The starting design is a nanobody directed at a stress-response A/B barrel domain-containing protein from Actinomycetes. It lies against a largely helical face of the target, with CDR2 at the center of the interface and CDR1 and CDR3 alongside. Nobody has measured binding here: every structure and effect below comes from a prediction model.

Target sequence: MIRNVVLGRIDPDATEEVRFGLDTGLLGLAGMRPAGLVGPMRIGFDAGLREGGWSFAITNDWVDAAAYQAYDVDPEHGEFRALVGRACLEVARVQFETPDLPPDDHDPALPTDPEPLGL

Starting nanobody: QVQLVESGGGLVQPGGSLRLSCAASGSIAYMLEVGWYRQAPGEQRESVASMGFSGRLQYADSVKGRFTISRDNAKNTVALQMNSLKPEDTAVYYCHALRLVRRKKTDYWGQGTQVTVSS

Predicted starting complex, target first:
């Protein structure tokens, strides 16, 4: 498996329009279900547990490098990535190999006809 | 479907405080925006305060410095702390959430809670 990690540091001087683009871009990424994605797209905002941290993190897992590379060049991904990047002073990235995770015990529809992003 | 239920309204003297709470029947963590609107008799519903997915805040000019919006994603609640209340704050207050999925926006509204500020 390939784990992709992206960290962003939000520009405190970003305009209202740029910040709205950040929110729509992050939600757009979280809603994507590309081929070869393992589990959900995850987005988390800094919990304030330690000073000097990044503003948010994006994580996603891929069956292999080819699946990640197809995602990387996907035009829909590119659109959302541009919105996110415009709002950031700095972005950091790493893609690393990780052992395959055990199969999840979930059904295809999590326990209710759930919110799209909650599943 | 997300249902929103407001509480905490009531009668208060000028200069007093109230805390409104909005309980959601589902997750609000991935909403594009959550917030509060108000409507006085014979007037249009107006935005009071809102919080975006990444924590972006907006307040109506008439309430800045007096009202504070907050969100608790673990409890699926949105709150509005209202301080230094004035008679012109008298209105029905509505909880609002905006979901964005695949470029489709969906609004969710509560039934409203009355706030009355009178001497």

Residues are numbered sequentially along each chain, not by an antibody scheme. In CDR2, the binder's F53 rests among the target's D23, L26, L27, I43 and F45, and its backbone hydrogen-bonds to D23. Next door, S54 hydrogen-bonds to the target's R19 and D23, while R56 and Q58 engage the target's E16. From CDR1, L32 lies across the target's F20, D23, T24 and L27, and Y30 reaches its L27, A30 and I43. From CDR3, L100 touches the target's T24, and R103 forms a salt bridge with its E79.

Each candidate mutates the best design so far, the template, and is compared with it. Mutations always refer to the binder.

The first candidate combines G52D, S54A and L100D, and predicted binding gets much worse. The model cannot place this binder reliably, so we have only the old contacts to reason from. Alanine lacks the hydroxyl that S54 offers the target's R19 and D23. An aspartate at 52 would sit near the like-charged D23, and another at 100 replaces a greasy contact with the target's T24. Any of these could be responsible.

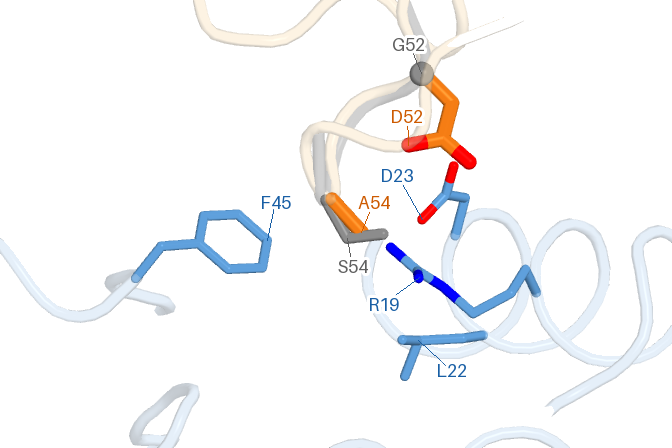
S54A and G52D laid onto the template's pose near the target's R19, L22, D23 and F45, with old side chains in gray, new ones in orange and target residues in blue. Only one of the repeated predictions is pictured each time, with dashes for its possible hydrogen bonds; the discussion ignores those that don't recur across predictions.

If F53G and Q58N are introduced, the predicted verdict is severe impairment, again with no dependable pose. Glycine removes the ring that fills the hydrophobic patch around the target's L26, L27 and F45, and the shorter asparagine may fall short of the target's E16. The ring looks like the larger loss, though this pair cannot establish that.

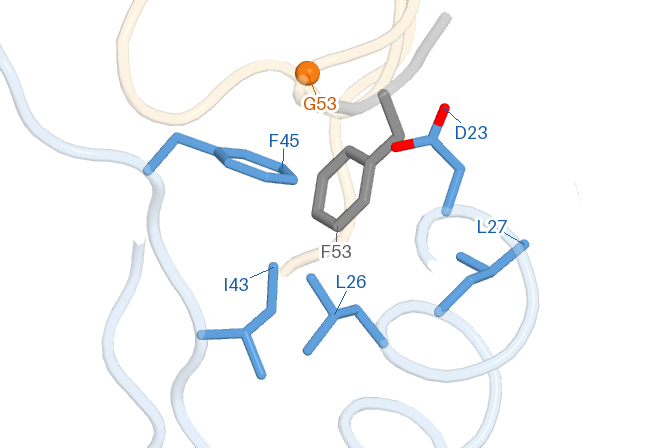
F53G with the target's D23, L26, L27, I43 and F45.

For Q58R, the model reports essentially unaltered binding. Glutamine's hydrogen bond to the target's E16 becomes a salt bridge with some added packing. Opposite charges at a protein surface often gain little, because both are already well served by water. The template keeps Q58.

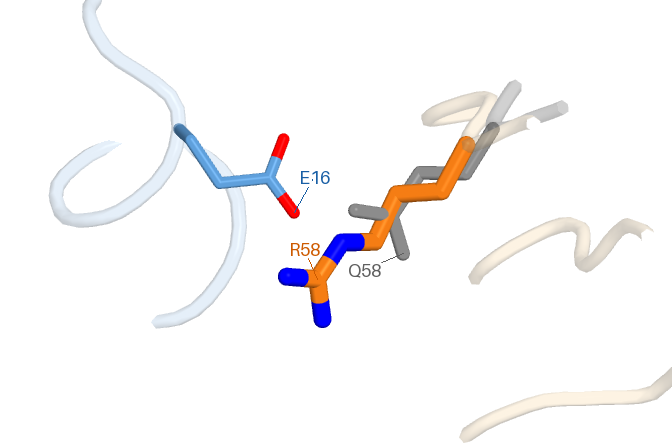
Q58R beside the target's E16.

S54G is likely a major setback. The backbone hydrogen bond to the target's D23 survives, but the side-chain bonds to R19 and D23 go, as does the contact with L22 and F45. The pose shifts, and the binder's Y30 loses its hydrogen bond to the backbone of the target's I43. This small serine appears to hold CDR2 in position.

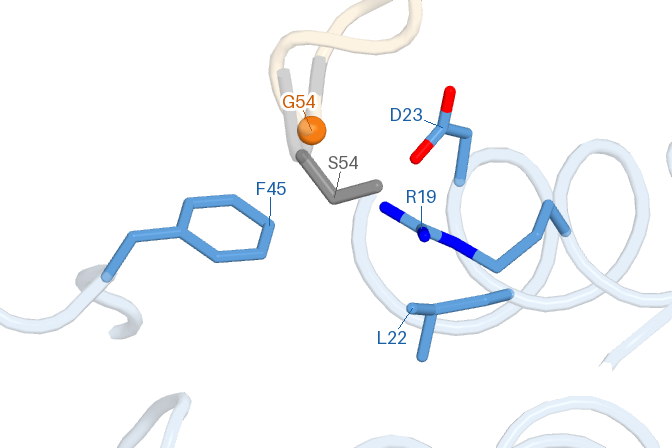
S54G among the target's R19, L22, D23 and F45.

Next come Y30S and L100F, and the computed call is favorable. Serine gives up tyrosine's contacts with the target's A30 and I43 and only grazes L27. In CDR3, the larger F100 keeps leucine's contact with the target's T24 and extends to L27. The binder settles into a shifted pose in which its R103 gains a salt bridge to the target's E76. Better packing by the ring and freedom to move without the tyrosine are both plausible causes. The two mutations enter the template together.

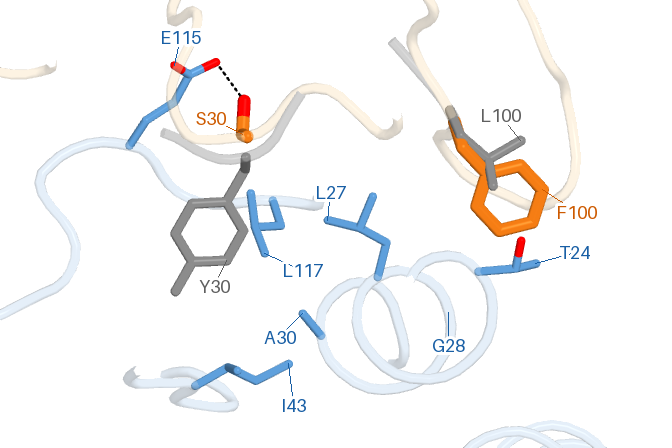
Y30S and L100F, with target residues including T24, L27, A30 and I43.

Probably, S30D with R56K leaves the binder holding the target about as tightly as before. Aspartate, like serine, just brushes the target's L27. Lysine loses arginine's salt bridge to the target's E16 and lies against the like-charged R19. That sounds costly, so the flat result hints that the bridge contributes little. Neither mutation is kept.

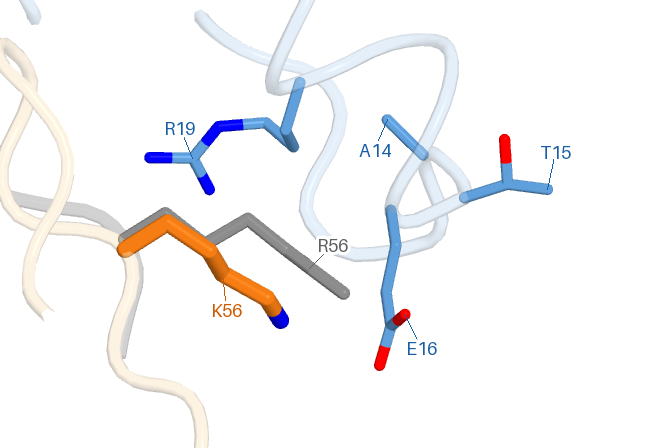
R56K near the target's A14, T15, E16 and R19.

When it comes to R56P and R102K, predicted binding stays about where it was. Proline still touches the target's R19 but abandons E16, and the pose shifts. Position 102, in CDR3, makes no lasting contact with either side chain. The salt bridge from 56 again looks dispensable, and the template is unchanged.

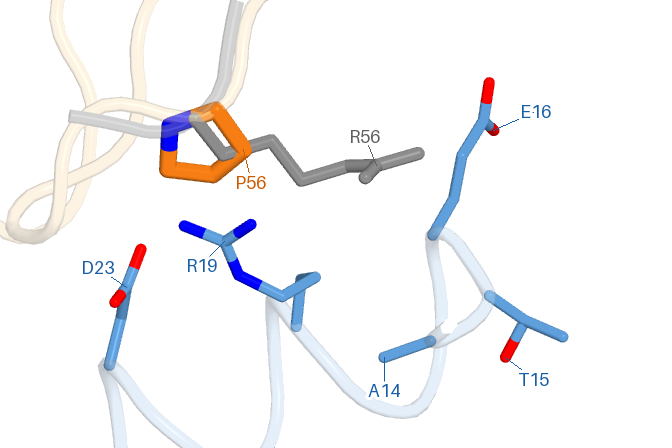
R56P with the target's A14, T15, E16, R19 and D23.

If R56Y is introduced, the expected verdict is improvement. Tyrosine lies against the target's E16 and R19, as arginine does, but without the salt bridge. A broad, neutral ring may cover those long side chains well while removing a positive charge beside R19. Since lysine and proline bring no gain, simply getting rid of arginine does not seem to be enough. Y56 joins the template.

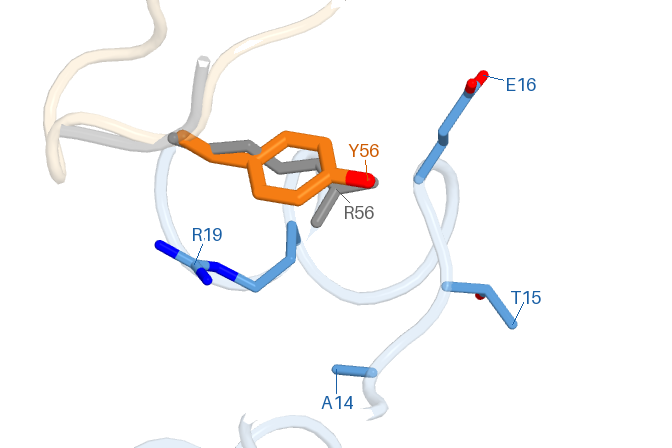
R56Y against the target's E16 and R19, with A14 and T15 nearby.

The model's output for F53E is badly impaired binding, with no trustworthy pose. In the template, the ring nestles against the target's L26, L27, F45 and D23. Glutamate would put a negative charge into that mostly hydrophobic spot, next to an aspartate. With nothing else mutated, this candidate shows how much the prediction depends on position 53.

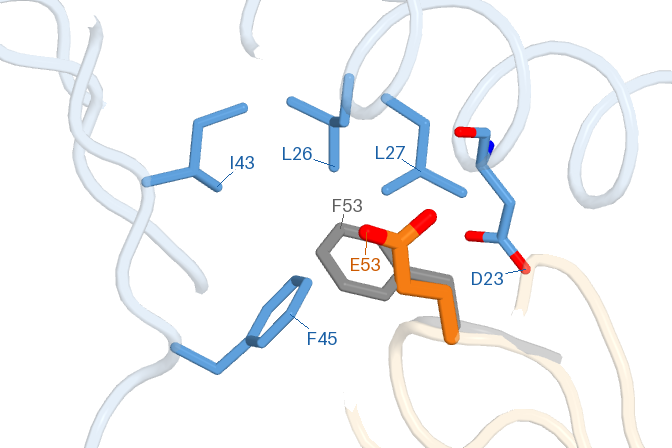
F53E laid onto the template's pose among the target's D23, L26, L27, I43 and F45.

E33R, in CDR1, is likely a wash. Glutamate only skims the target's F20, whereas arginine makes fuller contact with it, and the binder's Q58 regains a hydrogen bond to the target's E16. These additions bring no clear benefit, so the template keeps E33.

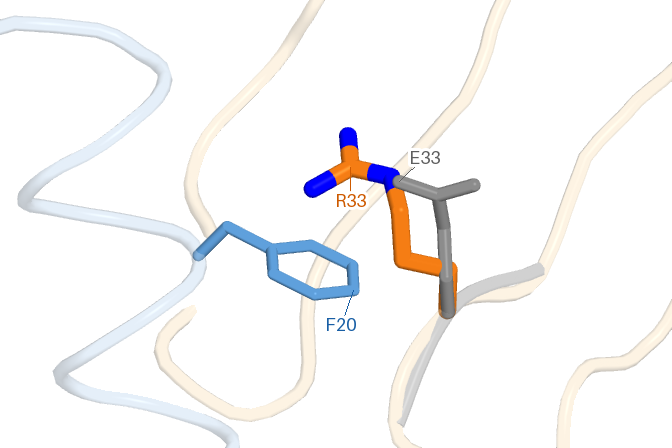
E33R beside the target's F20.

For S54Y, the computed call is strongly unfavorable, and the model finds no convincing placement. Serine fits between the target's R19, D23 and F45. Tyrosine also has a hydroxyl, but carries it at the end of a bulky ring, probably too far out to make the same bonds. Together with the glycine result, this suggests that the site needs both small size and a hydrogen-bonding group.

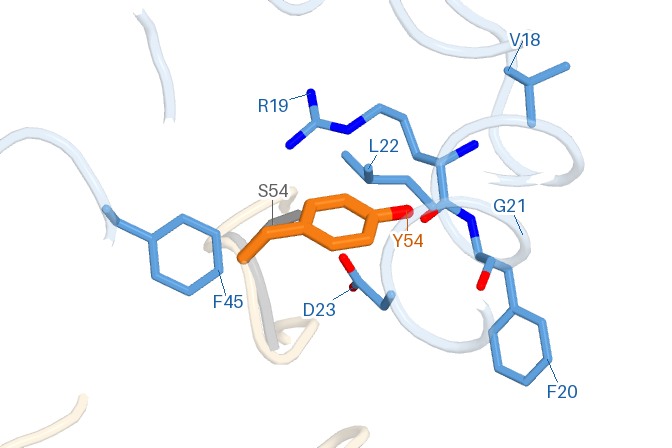
S54Y laid onto the template's pose, with target residues including R19, L22, D23 and F45.

Probably, the combination of E33R, Q58V and K105F leaves the binder gripping the target more tightly. R33 only grazes the target's F20 this time, and V58 touches the target's E16 much as glutamine does. In CDR3, F105 takes over lysine's contact with F20, while F100 loses touch with the target's L27. An aromatic partner for F20 is an appealing explanation, especially as E33R alone is neutral, but no candidate isolates F105 or V58. All three are carried forward.

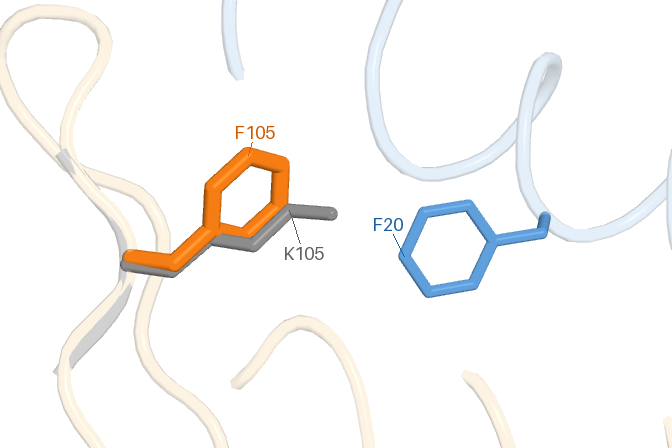
K105F beside the target's F20, with the previous binder laid onto the new pose.

With G52V, F53Y and G55F together, predicted binding gets far worse and no reliable pose emerges. The two glycines lie close to the target's D23 and R19, respectively, and side chains there could crowd the interface or distort CDR2. Tyrosine at 53 also adds a hydroxyl to a ring in hydrophobic surroundings. The blame cannot be divided among them.

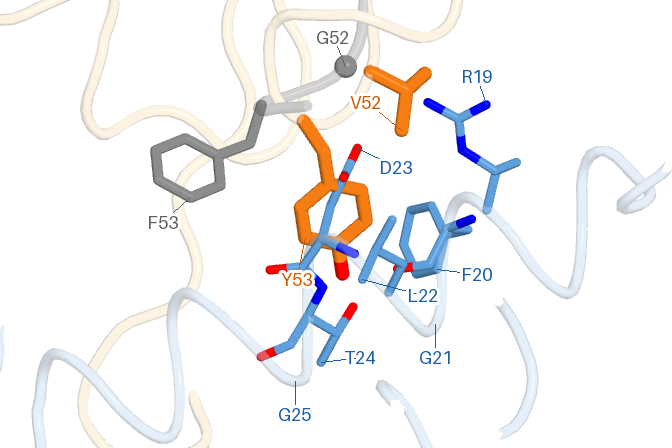
F53Y and G52V laid onto the template's pose beside the target's stretch from R19 to G25.

If R33I and F53D are introduced, the predicted verdict is heavy impairment, and the binder's position is again unresolved. R33 has only a glancing contact with the target's F20 to lose. Aspartate at 53 trades the ring for a negative charge near the target's D23, L26, L27 and F45. The resemblance to F53E makes it the likelier cause, although R33I is not tested alone.

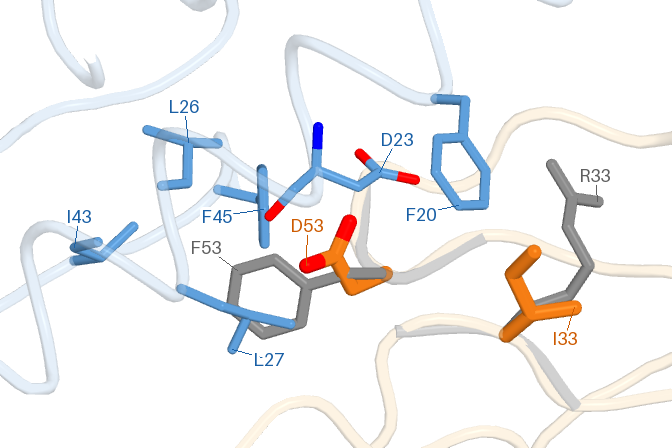
F53D and R33I laid onto the template's pose, with the target's F20, D23, L26, L27, I43 and F45.

For Y108H, the model gives practically unaltered binding. Neither tyrosine nor histidine at this CDR3 position stays in contact with the target, which fits the lack of effect. Y108 remains.

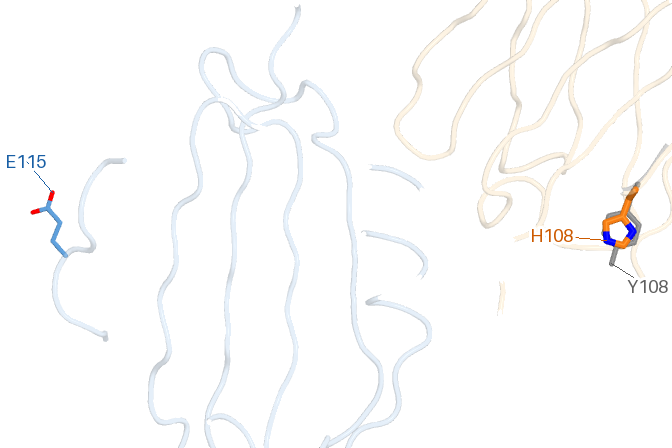
Y108H with the target's E115.

G55Y with Y56M is likely neither a gain nor a loss. Where glycine just skirts the target's R19, Y55 reaches its F45, and the binder's S54 adds a backbone hydrogen bond to R19. Methionine preserves the contacts of Y56 with the target's E16 and R19. The two mutations may each be neutral or may offset one another, but position 55 can evidently hold a ring in this setting. Neither is adopted.

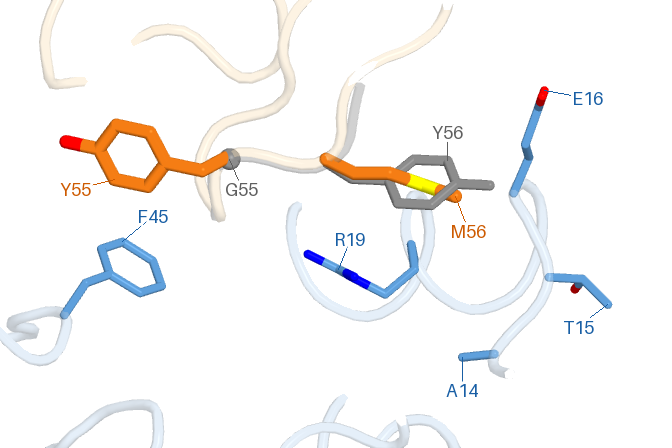
Y56M and G55Y with the target's A14, T15, E16, R19 and F45.

The best design overall carries Y30S, E33R, R56Y, Q58V, L100F and K105F. Its interface is modelled with confidence, and it is predicted to bind far better than the starting nanobody.

Final nanobody: QVQLVESGGGLVQPGGSLRLSCAASGSIASMLRVGWYRQAPGEQRESVASMGFSGYLVYADSVKGRFTISRDNAKNTVALQMNSLKPEDTAVYYCHALRFVRRKFTDYWGQGTQVTVSS

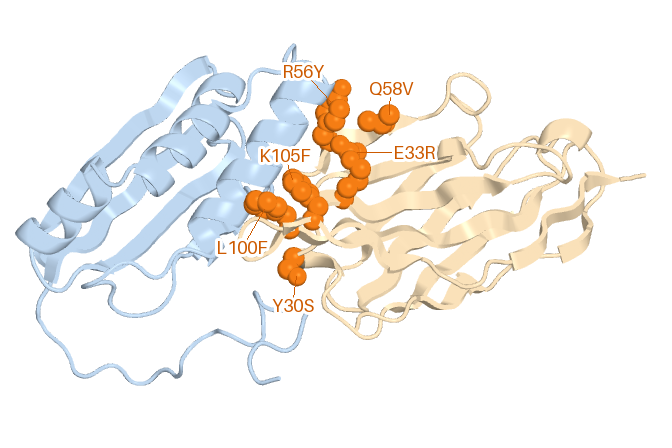
The final complex, with the target in pale blue, the binder in pale orange and the side chains that differ from the start as orange spheres.

Against this target, the predictions favor a CDR2 anchored by phenylalanine at 53 and serine at 54. The ring fills the patch formed by the target's L26, L27 and F45, and the serine bonds to its R19 and D23. At 56 they favor a sizable neutral side chain, tyrosine in particular, over the target's E16 and R19. Salt bridges to E16 from 56 or 58 bring no evident advantage.

Around that core, the favored design presents hydrophobic side chains: L32 along the target's helix from F20 to L27, L98 and F105 against its F20, and F100 against its T24 and F80. The binder's R103 pairs with the target's E76 and E79, though neither it nor L32 or L98 is ever mutated. Positions 102 and 108 seem to matter little. The predictions argue against an acidic residue at 53 and against removing or greatly enlarging the serine at 54. Glycine is also the safer choice at 52, where both replacements appear only in candidates predicted to be far worse.